# A Minibinder Interface on Peptidase S51

A methionine sits in a helix of peptidase S51 from Actinomycetota, a flexible, nonpolar side chain in a largely polar site. Nearby loops add a tyrosine, a tryptophan and both acidic and basic residues. Here an 86-residue minibinder is modified against this surface, with each step made from the running best and compared with it. None of these binders has been made or assayed, so all structures and effects on binding are predictions.

Target sequence: MTGPLVLVGGGEFTEGCDFDAEVVAAVGATEVAILATGWAYENPAKTVAQATDWFASLGVATREVPVYTRPDALLSENVDAIASAKLIYLTGVSPMHMRSVLAGTPFLDALTAAWSGGAALVGSGAGADVICDPMVDTRGGAFTVGLGLLSGVAVVARSDQWSPDKVRRTIDLASKDVFVVELPERTAIVLDDPAAGSWRSAGVGTPVVHLAGSISSIGSLPLPSL

Starting binder sequence: MREFIREMYKDYTFEELLSMLYEIRDNVKISGTVSEKSKERFDVLIELLIDLMKTEGVKDPEEAKEELKEEFPDILTDEEIDELFE

The two are predicted to dock like this:
């Protein structure tokens, strides 16, 4: 019933992200709904163009759903657009902004309902961060509230670009019951069936899972509770 | 634009505002540039942080000035920082 969940460490829309083709095929999507919300202050048109070129190379169309500010998340045309999506892709570099725009809106309700109804949900970079609760603070070693679509897990997107100290602090200072996942760019953790499945890795790198400061396994990660 | 940004983040805590400022700084360090839109957002966030610091007494103003000069030299000038505390 609930569609696939894919969390990507960044570097999206480039060679090495072959898991995108797998997700498209799994839900039979002919179109990807692109939410460049997290790029609102960093030229989102460029990101949308990159996504369009990438998904075209996979034989799939894209559609921008232009939610960049909180009023956009209240517009019925945007709510309707996301409600009908079969594959939803959140991308960005500003997870706090994405949370501010989306939390507690009818847009997020419609997105969640679409995912619960079988649409795939993909989050990359800040899009991966914000799907989780807790959400990693980009300063390292601190956490804040995310959207909570996946609870008990915090991802460190672009972990390959963090200093070792920032990564270590984040792992060591997480609550003992919260998993911390290092997600390098072009690397994903994939939950094909959130209701009954198990997580797997994909992409060019290797995610590293931690619990209570120690290495853990990807198979131990919790499932969403929709 | 500034009024809209201010309204969006007005209820953020001191730590949340600070987190967003560091996020912008880290992106600037990686990209080597700060866009006009990103600078505008940064300036509003700084103003909100200062306002919150004054109303809640979260941090000593002289200590805050020094931290801003040390932490954000590529985004804020010393003159901009001094003006924020006037």
């Amino acid at each position: 019933m609930t569609g696939p969940l894919v969390l990507v460490g960044g570097g999206e829309f480039t060679e090495g992200c072959d898991f995108d083709a797998e997700v498209v095929a799994a839900v039979g999507a002919t179109e990807v709904a692109i939410l460049a919300t997290g790029w609102a202050y960093e030229n989102p048109a460029k990101t949308v163009a990159q996504a369009t070129d990438w998904f075209a190379s996979l034989g799939v169309a894209t559609r921008e759903v232009p939610v960049y500010t909180r009023p956009d998340a209240l517009l019925s045309e945007n709510v309707d657009a996301i409600a009908s999506a079969k594959l939803i892709y959140l991308t960005g570099v500003s997870p706090m902004h994405m949370r501010s725009v989306l939390a507690g809106t009818p847009f997020l309700d419609a997105l969640t309902a679409a995912w619960s109804g079988g649409a795939a949900l993909v989050g990359s970079g800040a899009g991966a961060d914000v799907i989780c609760d807790p959400m990693v603070d980009t300063r390292g070693g601190a956490f804040t509230v995310g959207l909570g679509l996946l609870s008990g897990v915090a991802v460190v997107a672009r972990s390959d670009q963090w200093s070792p100290d920032k990564v270590r602090r984040t792992i060591d200072l997480a609550s003992k019951d919260v998993f911390v996942v290092e997600l390098p760019e072009r690397t994903a953790i994939v939950l094909d069936d959130p209701a009954a499945g198990s997580w797997r890795s994909a992409g060019v790198g290797t995610p590293v899972v931690h619990l209570a400061g120690s290495i853990s396994s990807i198979g131990s990660l919790p499932l969403p509770s929709l | 634009m500034r009024e809209f940004i201010r309204e969006m983040y007005k209820d953020y805590t001191f730590e949340e505002l600070l987190s967003m400022l560091y996020e912008i700084r880290d992106n600037v360090k990686i990209s080597g540039t700060v866009s006009e839109k990103s600078k505008e957002r940064f300036d509003v966030l700084i103003e909100l942080l200062i306002d919150l610091m004054k109303t809640e007494g979260v941090k000593d103003p002289e200590e805050a000035k020094e931290e801003l000069k040390e932490e954000f030299p590529d985004i804020l000038t010393d003159e901009e920082i001094d003006e924020l505390f006037e």

## Helices 1 and 3 and the target's tyrosine loop

The first step makes F4Y and I5K in binder helix 1, and predicted binding is reduced. The replacements add a hydroxyl and a positive charge to a nonpolar pair. Neither this variant nor the starting design can be placed reliably on the target, so contacts offer no explanation. The starting design remains the running best.

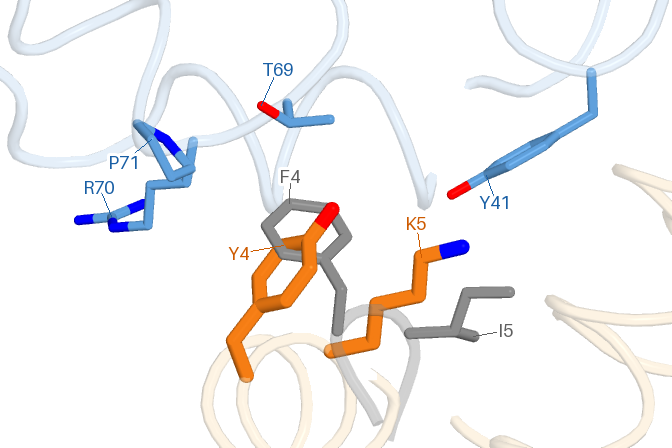
F4Y and I5K near target Y41, T69, R70 and P71, with old side chains gray, new ones orange and target residues blue. Throughout, dashed lines are the polar contacts of just the one model drawn; the description keeps to bonds found in a majority of the models.

F4W in helix 1, together with E16M in helix 2, is expected to hurt. One enlarges an aromatic ring and the other removes a negative charge, but the binder's position is still too uncertain to suggest a cause. Neither is kept.

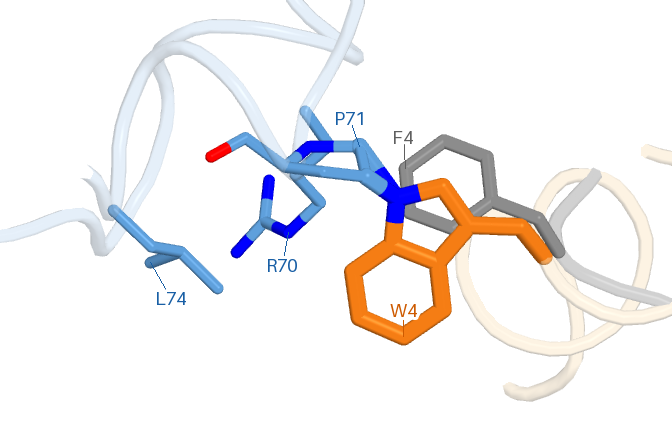
F4W near target R70, P71 and L74, with the old binder laid onto the new pose.

S38Q, alone in helix 3, is expected to help. The binder now takes a defined position, with Q38 lying against target Y41 and hydrogen bonding to target E42. Glutamine's greater length plausibly lets it meet the ring while its amide reaches the carboxylate. S38Q is carried forward.

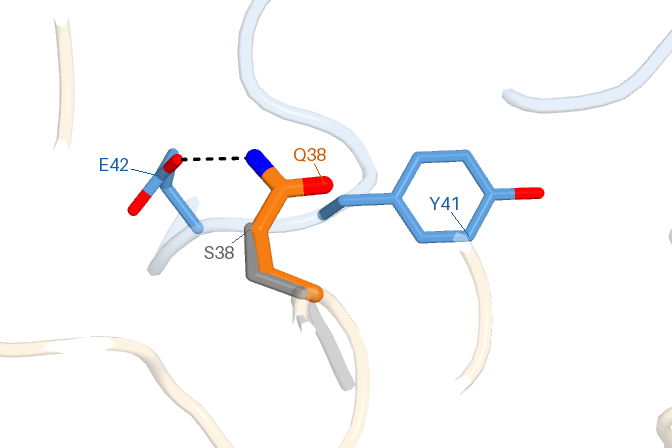
S38Q beside target Y41 and E42.

## The surface around target M96

With M8Q in helix 1 and E23D and D26L in helix 2, predicted binding is reduced. In the running best, M8 rests on target T69 and H97, and D26 forms a salt bridge with target K166. Binder E23 hydrogen bonds to target S94 and fits against S94, P95 and T138. The variant has no reliable placement, so the three effects cannot be separated, and it is dropped.

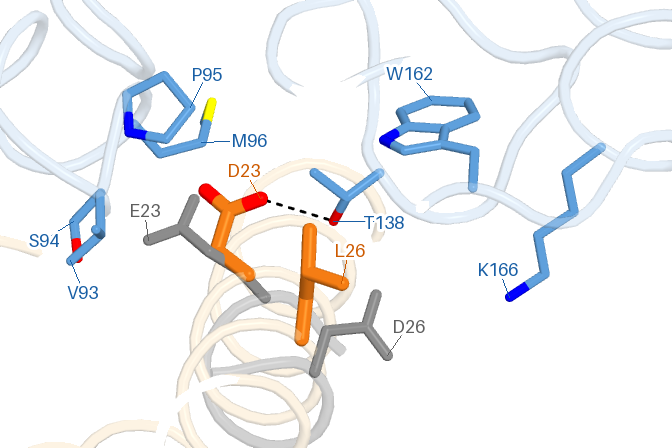
E23D and D26L with target S94, P95, T138, W162 and K166.

Pairing E15D with E23D, both in helix 2, sharply reduces predicted binding. Binder E15 had formed a salt bridge with target R139, and E23 its hydrogen bond with target S94; the variant docks only uncertainly. Aspartate keeps the charge but is one methylene shorter, suggesting that reach matters at one or both positions. Both glutamates stay.

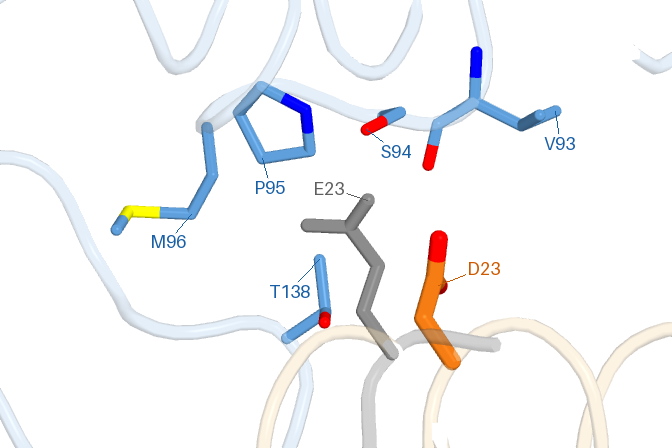
E23D with target V93, S94, P95, M96 and T138.

Y12L, in the loop after helix 1, with E15D and E16A in helix 2, is expected to hurt. Beforehand, Y12 and E16 both lean on target M96. Y12 also hydrogen bonds to the target's M96 backbone and S100, while E15 and E16 pair with target R139 and R99, respectively. Losing polar partners may explain why the variant has no settled position. It is discarded.

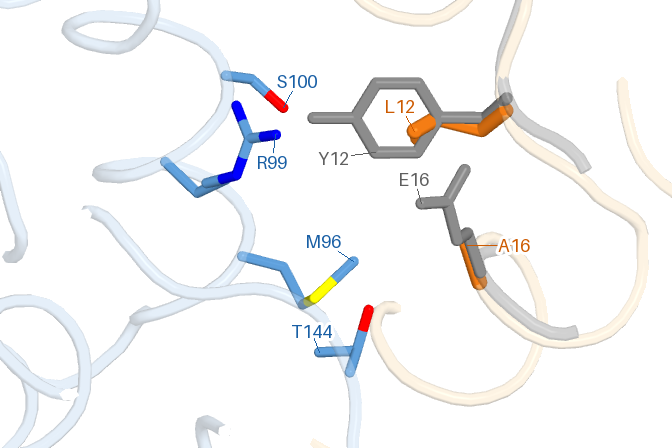
Y12L and E16A with target M96, R99, S100 and T144.

Combining E15H and Y22F in helix 2 with Q38M in helix 3 greatly reduces predicted binding. E15 and Y22 had both met target R139, and Q38 had engaged target Y41 and E42. The replacements remove a negative charge, a hydroxyl and an amide, and methionine cannot reproduce the hydrogen bond to E42. Any of these may contribute, since the new placement is unreliable, and none is retained.

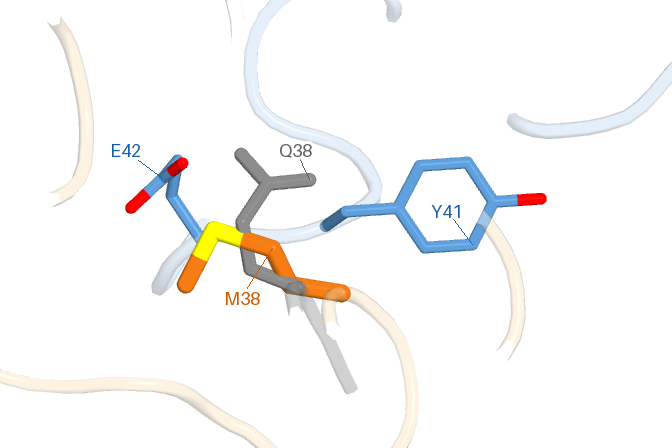
Q38M beside target Y41 and E42.

With M8Q in helix 1, S31A in helix 2 and A64L in helix 4, predicted binding is greatly improved. Where M8 simply rested on target T69 and H97, Q8 lies against target H97 and S100, hydrogen bonding to the S100 side chain and the backbones of R70 and S100. Binder Y12 gains contact with target R99 and shifts its S100 bond to the backbone, while binder D26 and S35 lose their links to target K166 and Y41.

Neither A31 nor L64 touches the target steadily. The new amide, able to both donate and accept hydrogen bonds, is therefore the likeliest cause, although effects on the binder's fold cannot be excluded. All three are carried forward.

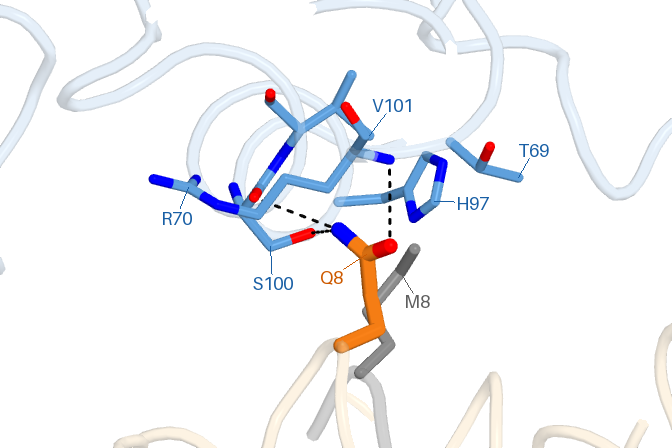
M8Q among target T69, R70, H97, S100 and V101.

## Helix 2 and the flanking target loops

Y22H in helix 2, with R41I in helix 3, is expected to hurt severely. Binder position 22 still touches target R139, and binder position 41 still touches target Y41. Elsewhere, binder E23 trades its hydrogen bond to target S94 for one to the M96 backbone, and binder Y9 gains one to target Y41. The smaller side chains may cover their partners less well, or the rearrangement may be costly. The running best stands.

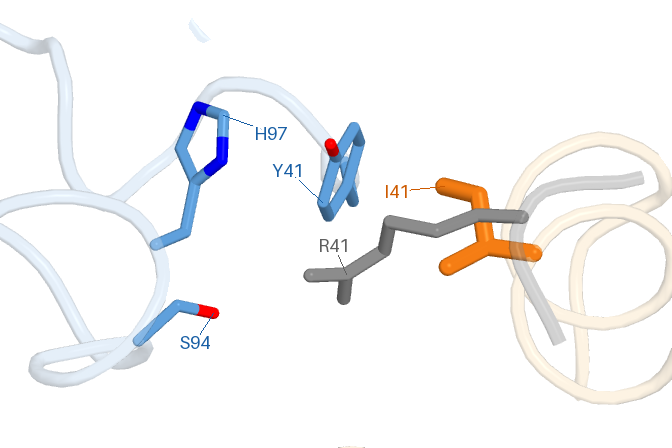
Binder R41I with target Y41, S94 and H97.

F4M in helix 1, with D26L in helix 2, improves predicted binding. M4 keeps the phenylalanine's contact with target T69 but not P71. D26 had no steady partner, whereas L26 grazes target T138, R158, Q161 and W162. Binder I5 now meets target Y41 and binder E23 gains a backbone hydrogen bond with target T138, though binder E16 loses its bond to target T144.

Both replacements are kept, with the credit unresolved. Since M8Q and D26L have now each appeared in an improvement, E23D becomes the likeliest liability in their earlier combination.

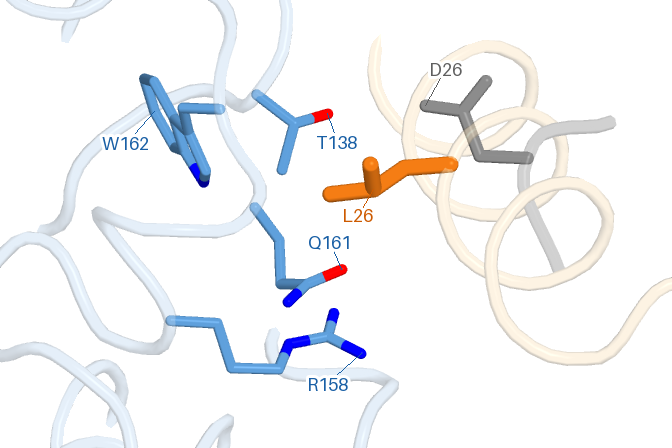
D26L with target T138, R158, Q161 and W162.

## The binder loop facing target R99 and S100

Y12D in the loop, with S19Y in helix 2, strongly reduces predicted binding. Y12 had lain across target M96, R99 and S100, hydrogen bonding to each, and S19 had hydrogen bonded to target D137. The variant cannot be positioned with confidence and is set aside. A bulky ring may not fit where serine did, or the added charge may be unwelcome.

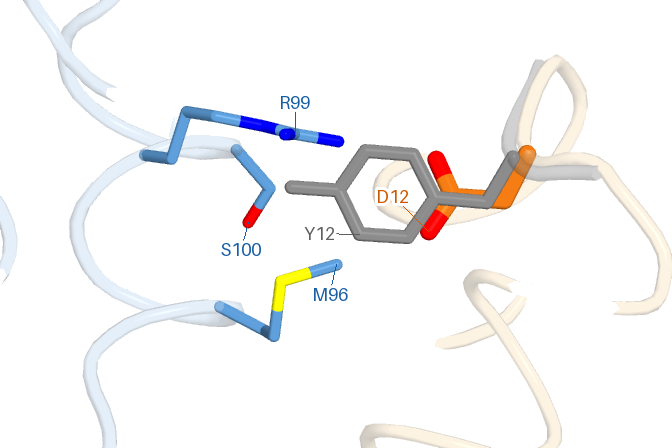
Y12D with target M96, R99 and S100, the variant laid onto the earlier design's pose.

Y12N alone leaves predicted binding essentially unchanged. The asparagine only brushes target R99 and S100, giving up the tyrosine's hydrogen bonds, and binder R41 loses its bond to target S94. In possible compensation, binder L26 settles against target T138 and binder K29 bonds to the backbone of target Q161. Loss of the ring alone thus seems unable to explain the preceding step. The running best retains Y12.

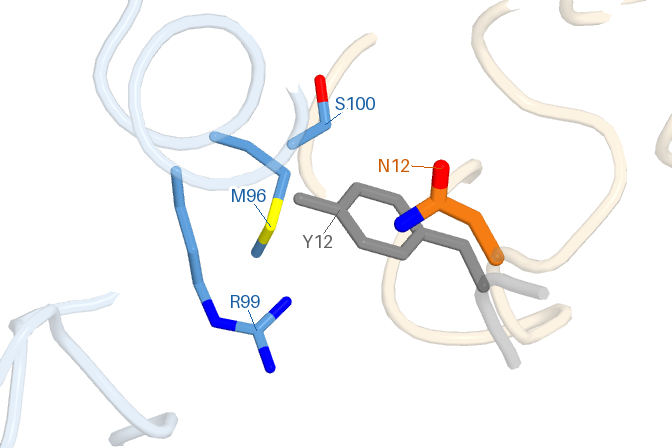
Y12N with target M96, R99 and S100.

## The target surface from V93 and S94 to R139

Q8A in helix 1, with E23W in helix 2, is expected to hurt substantially. Alanine cannot make Q8's hydrogen bonds to target R70 and S100, and tryptophan puts a large ring where E23 bonded to target S94. The binder adopts a different pose, with A8 on target A142 and W23 against target P134, T144 and V145. This suggests that one or both polar residues help locate the binder, and both stay.

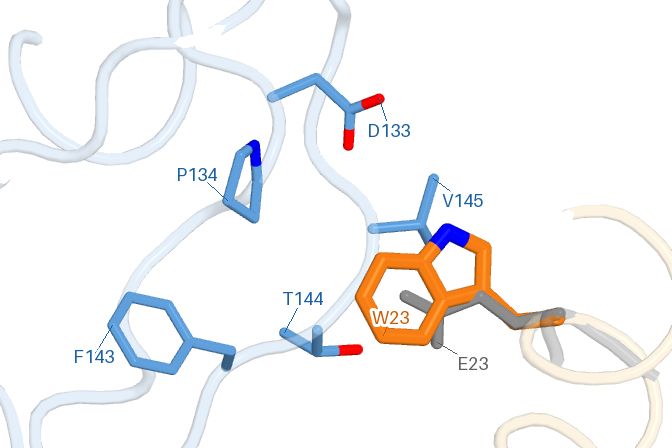
E23W near target P134, T144 and V145, with the old binder laid onto the new pose.

With Y12Q in the loop and Y22Q and N27H in helix 2, predicted binding is much reduced. Q12 keeps only a hydrogen bond to target R99, and Q22 still touches target R139. N27 had hydrogen bonded to the target's V93 backbone and R158, whereas H27 merely rests against target E42 and V93. Binder E23 also loses its backbone bond with target T138. Because position 12 tolerates an amide, the helix 2 replacements are the stronger suspects. None is kept.

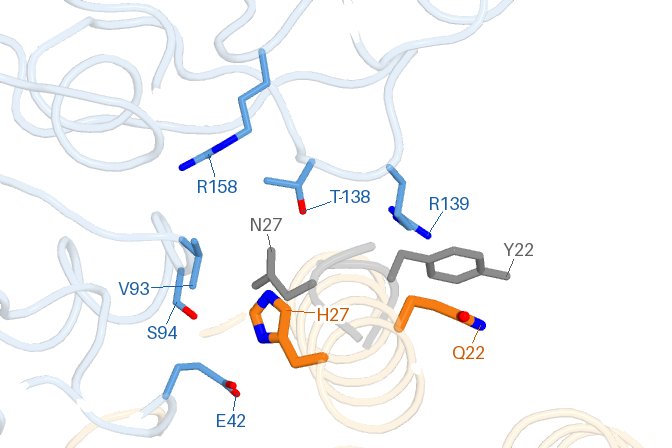
N27H and Y22Q with target E42, V93, R139 and R158.

I5F in helix 1, with Y22L and E23D in helix 2, is expected to hurt greatly. The original residues meet target Y41, R139 and the S94 region, respectively, but the variant has no dependable placement and is dropped. The outcome fits a need for length at position 23 or for tyrosine at 22, though crowding by F5 is also possible.

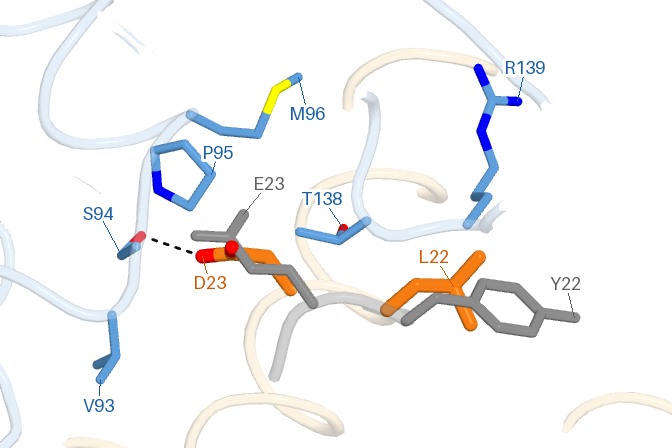
E23D and Y22L with target S94, P95, M96, T138 and R139.

## The target's acidic residues, E42 and D137

With S35Q, in the loop before helix 3, predicted binding is about the same. Serine's hydrogen bond to the backbone of target Y41 gives way to glutamine resting on target E42, apparently an even exchange. The running best keeps S35.

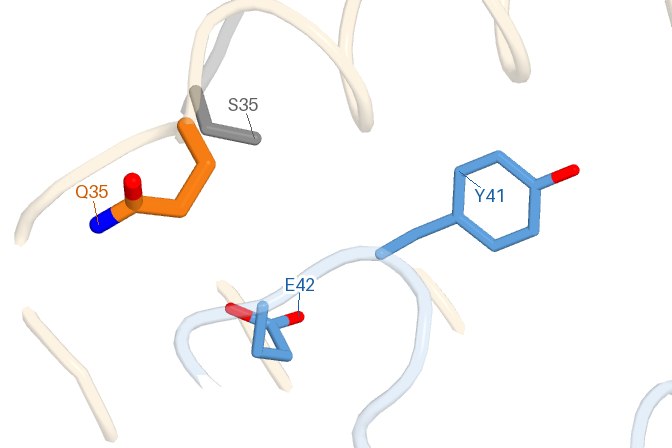
S35Q beside target Y41 and E42.

Y9V, S19D and Q38K, in helices 1, 2 and 3, together reduce predicted binding steeply. Y9 had hydrogen bonded to target H97 and touched S100, while S19 and Q38 bonded to target D137 and E42. Valine lacks the hydroxyl, and aspartate beside D137 would probably be repelled. Lysine could in principle pair with E42, but the variant's placement is too uncertain to tell. It is not carried forward.

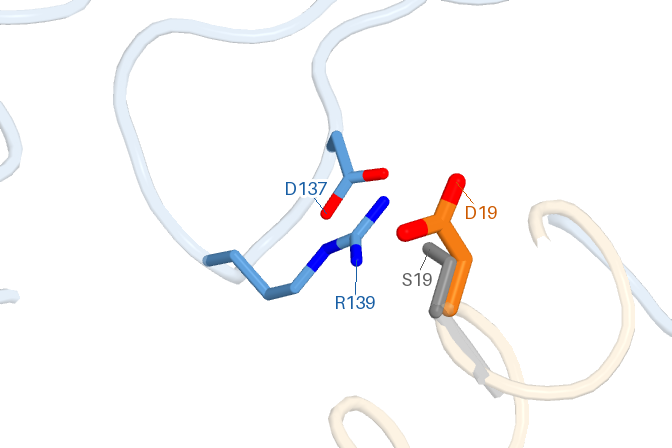
S19D with target D137 and R139, the variant laid onto the earlier design's pose.

## The interface as a whole

The best design overall carries F4M, M8Q, D26L, S31A, S38Q and A64L. Its interface is modelled with confidence, and its predicted binding is greatly improved over the start.

Final binder sequence: MREMIREQYKDYTFEELLSMLYEIRLNVKIAGTVSEKQKERFDVLIELLIDLMKTEGVKDPEELKEELKEEFPDILTDEEIDELFE

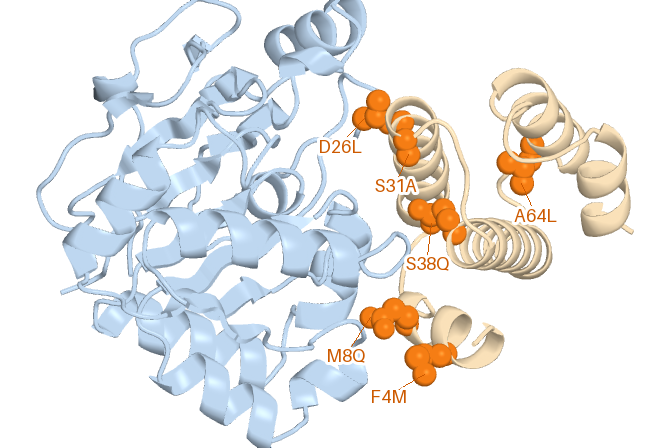
The final complex, with the target pale blue, the binder pale orange and side chains that differ from the start as orange spheres.

The predictions favor polar side chains long enough to lie against the target while hydrogen bonding to it. Binder Q38, facing target Y41 and E42, is the only improvement isolated by a single replacement. Combined replacements support Q8 near target S100, and are compatible with nonpolar M4 and L26.

Along binder helix 2, the favored pattern is glutamate at 15, 16 and 23, facing target R139, R99 and S94. It also includes a small serine at 19 beside target D137, tyrosine at 22 against target R139, and asparagine at 27 between target V93 and R158. In helix 3, binder R41 meets target Y41 and S94. These preferences are inferred, since none of these positions is changed alone.

Binder loop positions 12 and 35 are more forgiving, accepting asparagine and glutamine, respectively. The predictions disfavor combinations that shorten or remove the helix 2 glutamates, put bulk or negative charge at 19, replace Y22, or take the amide from 8, 27 or 38.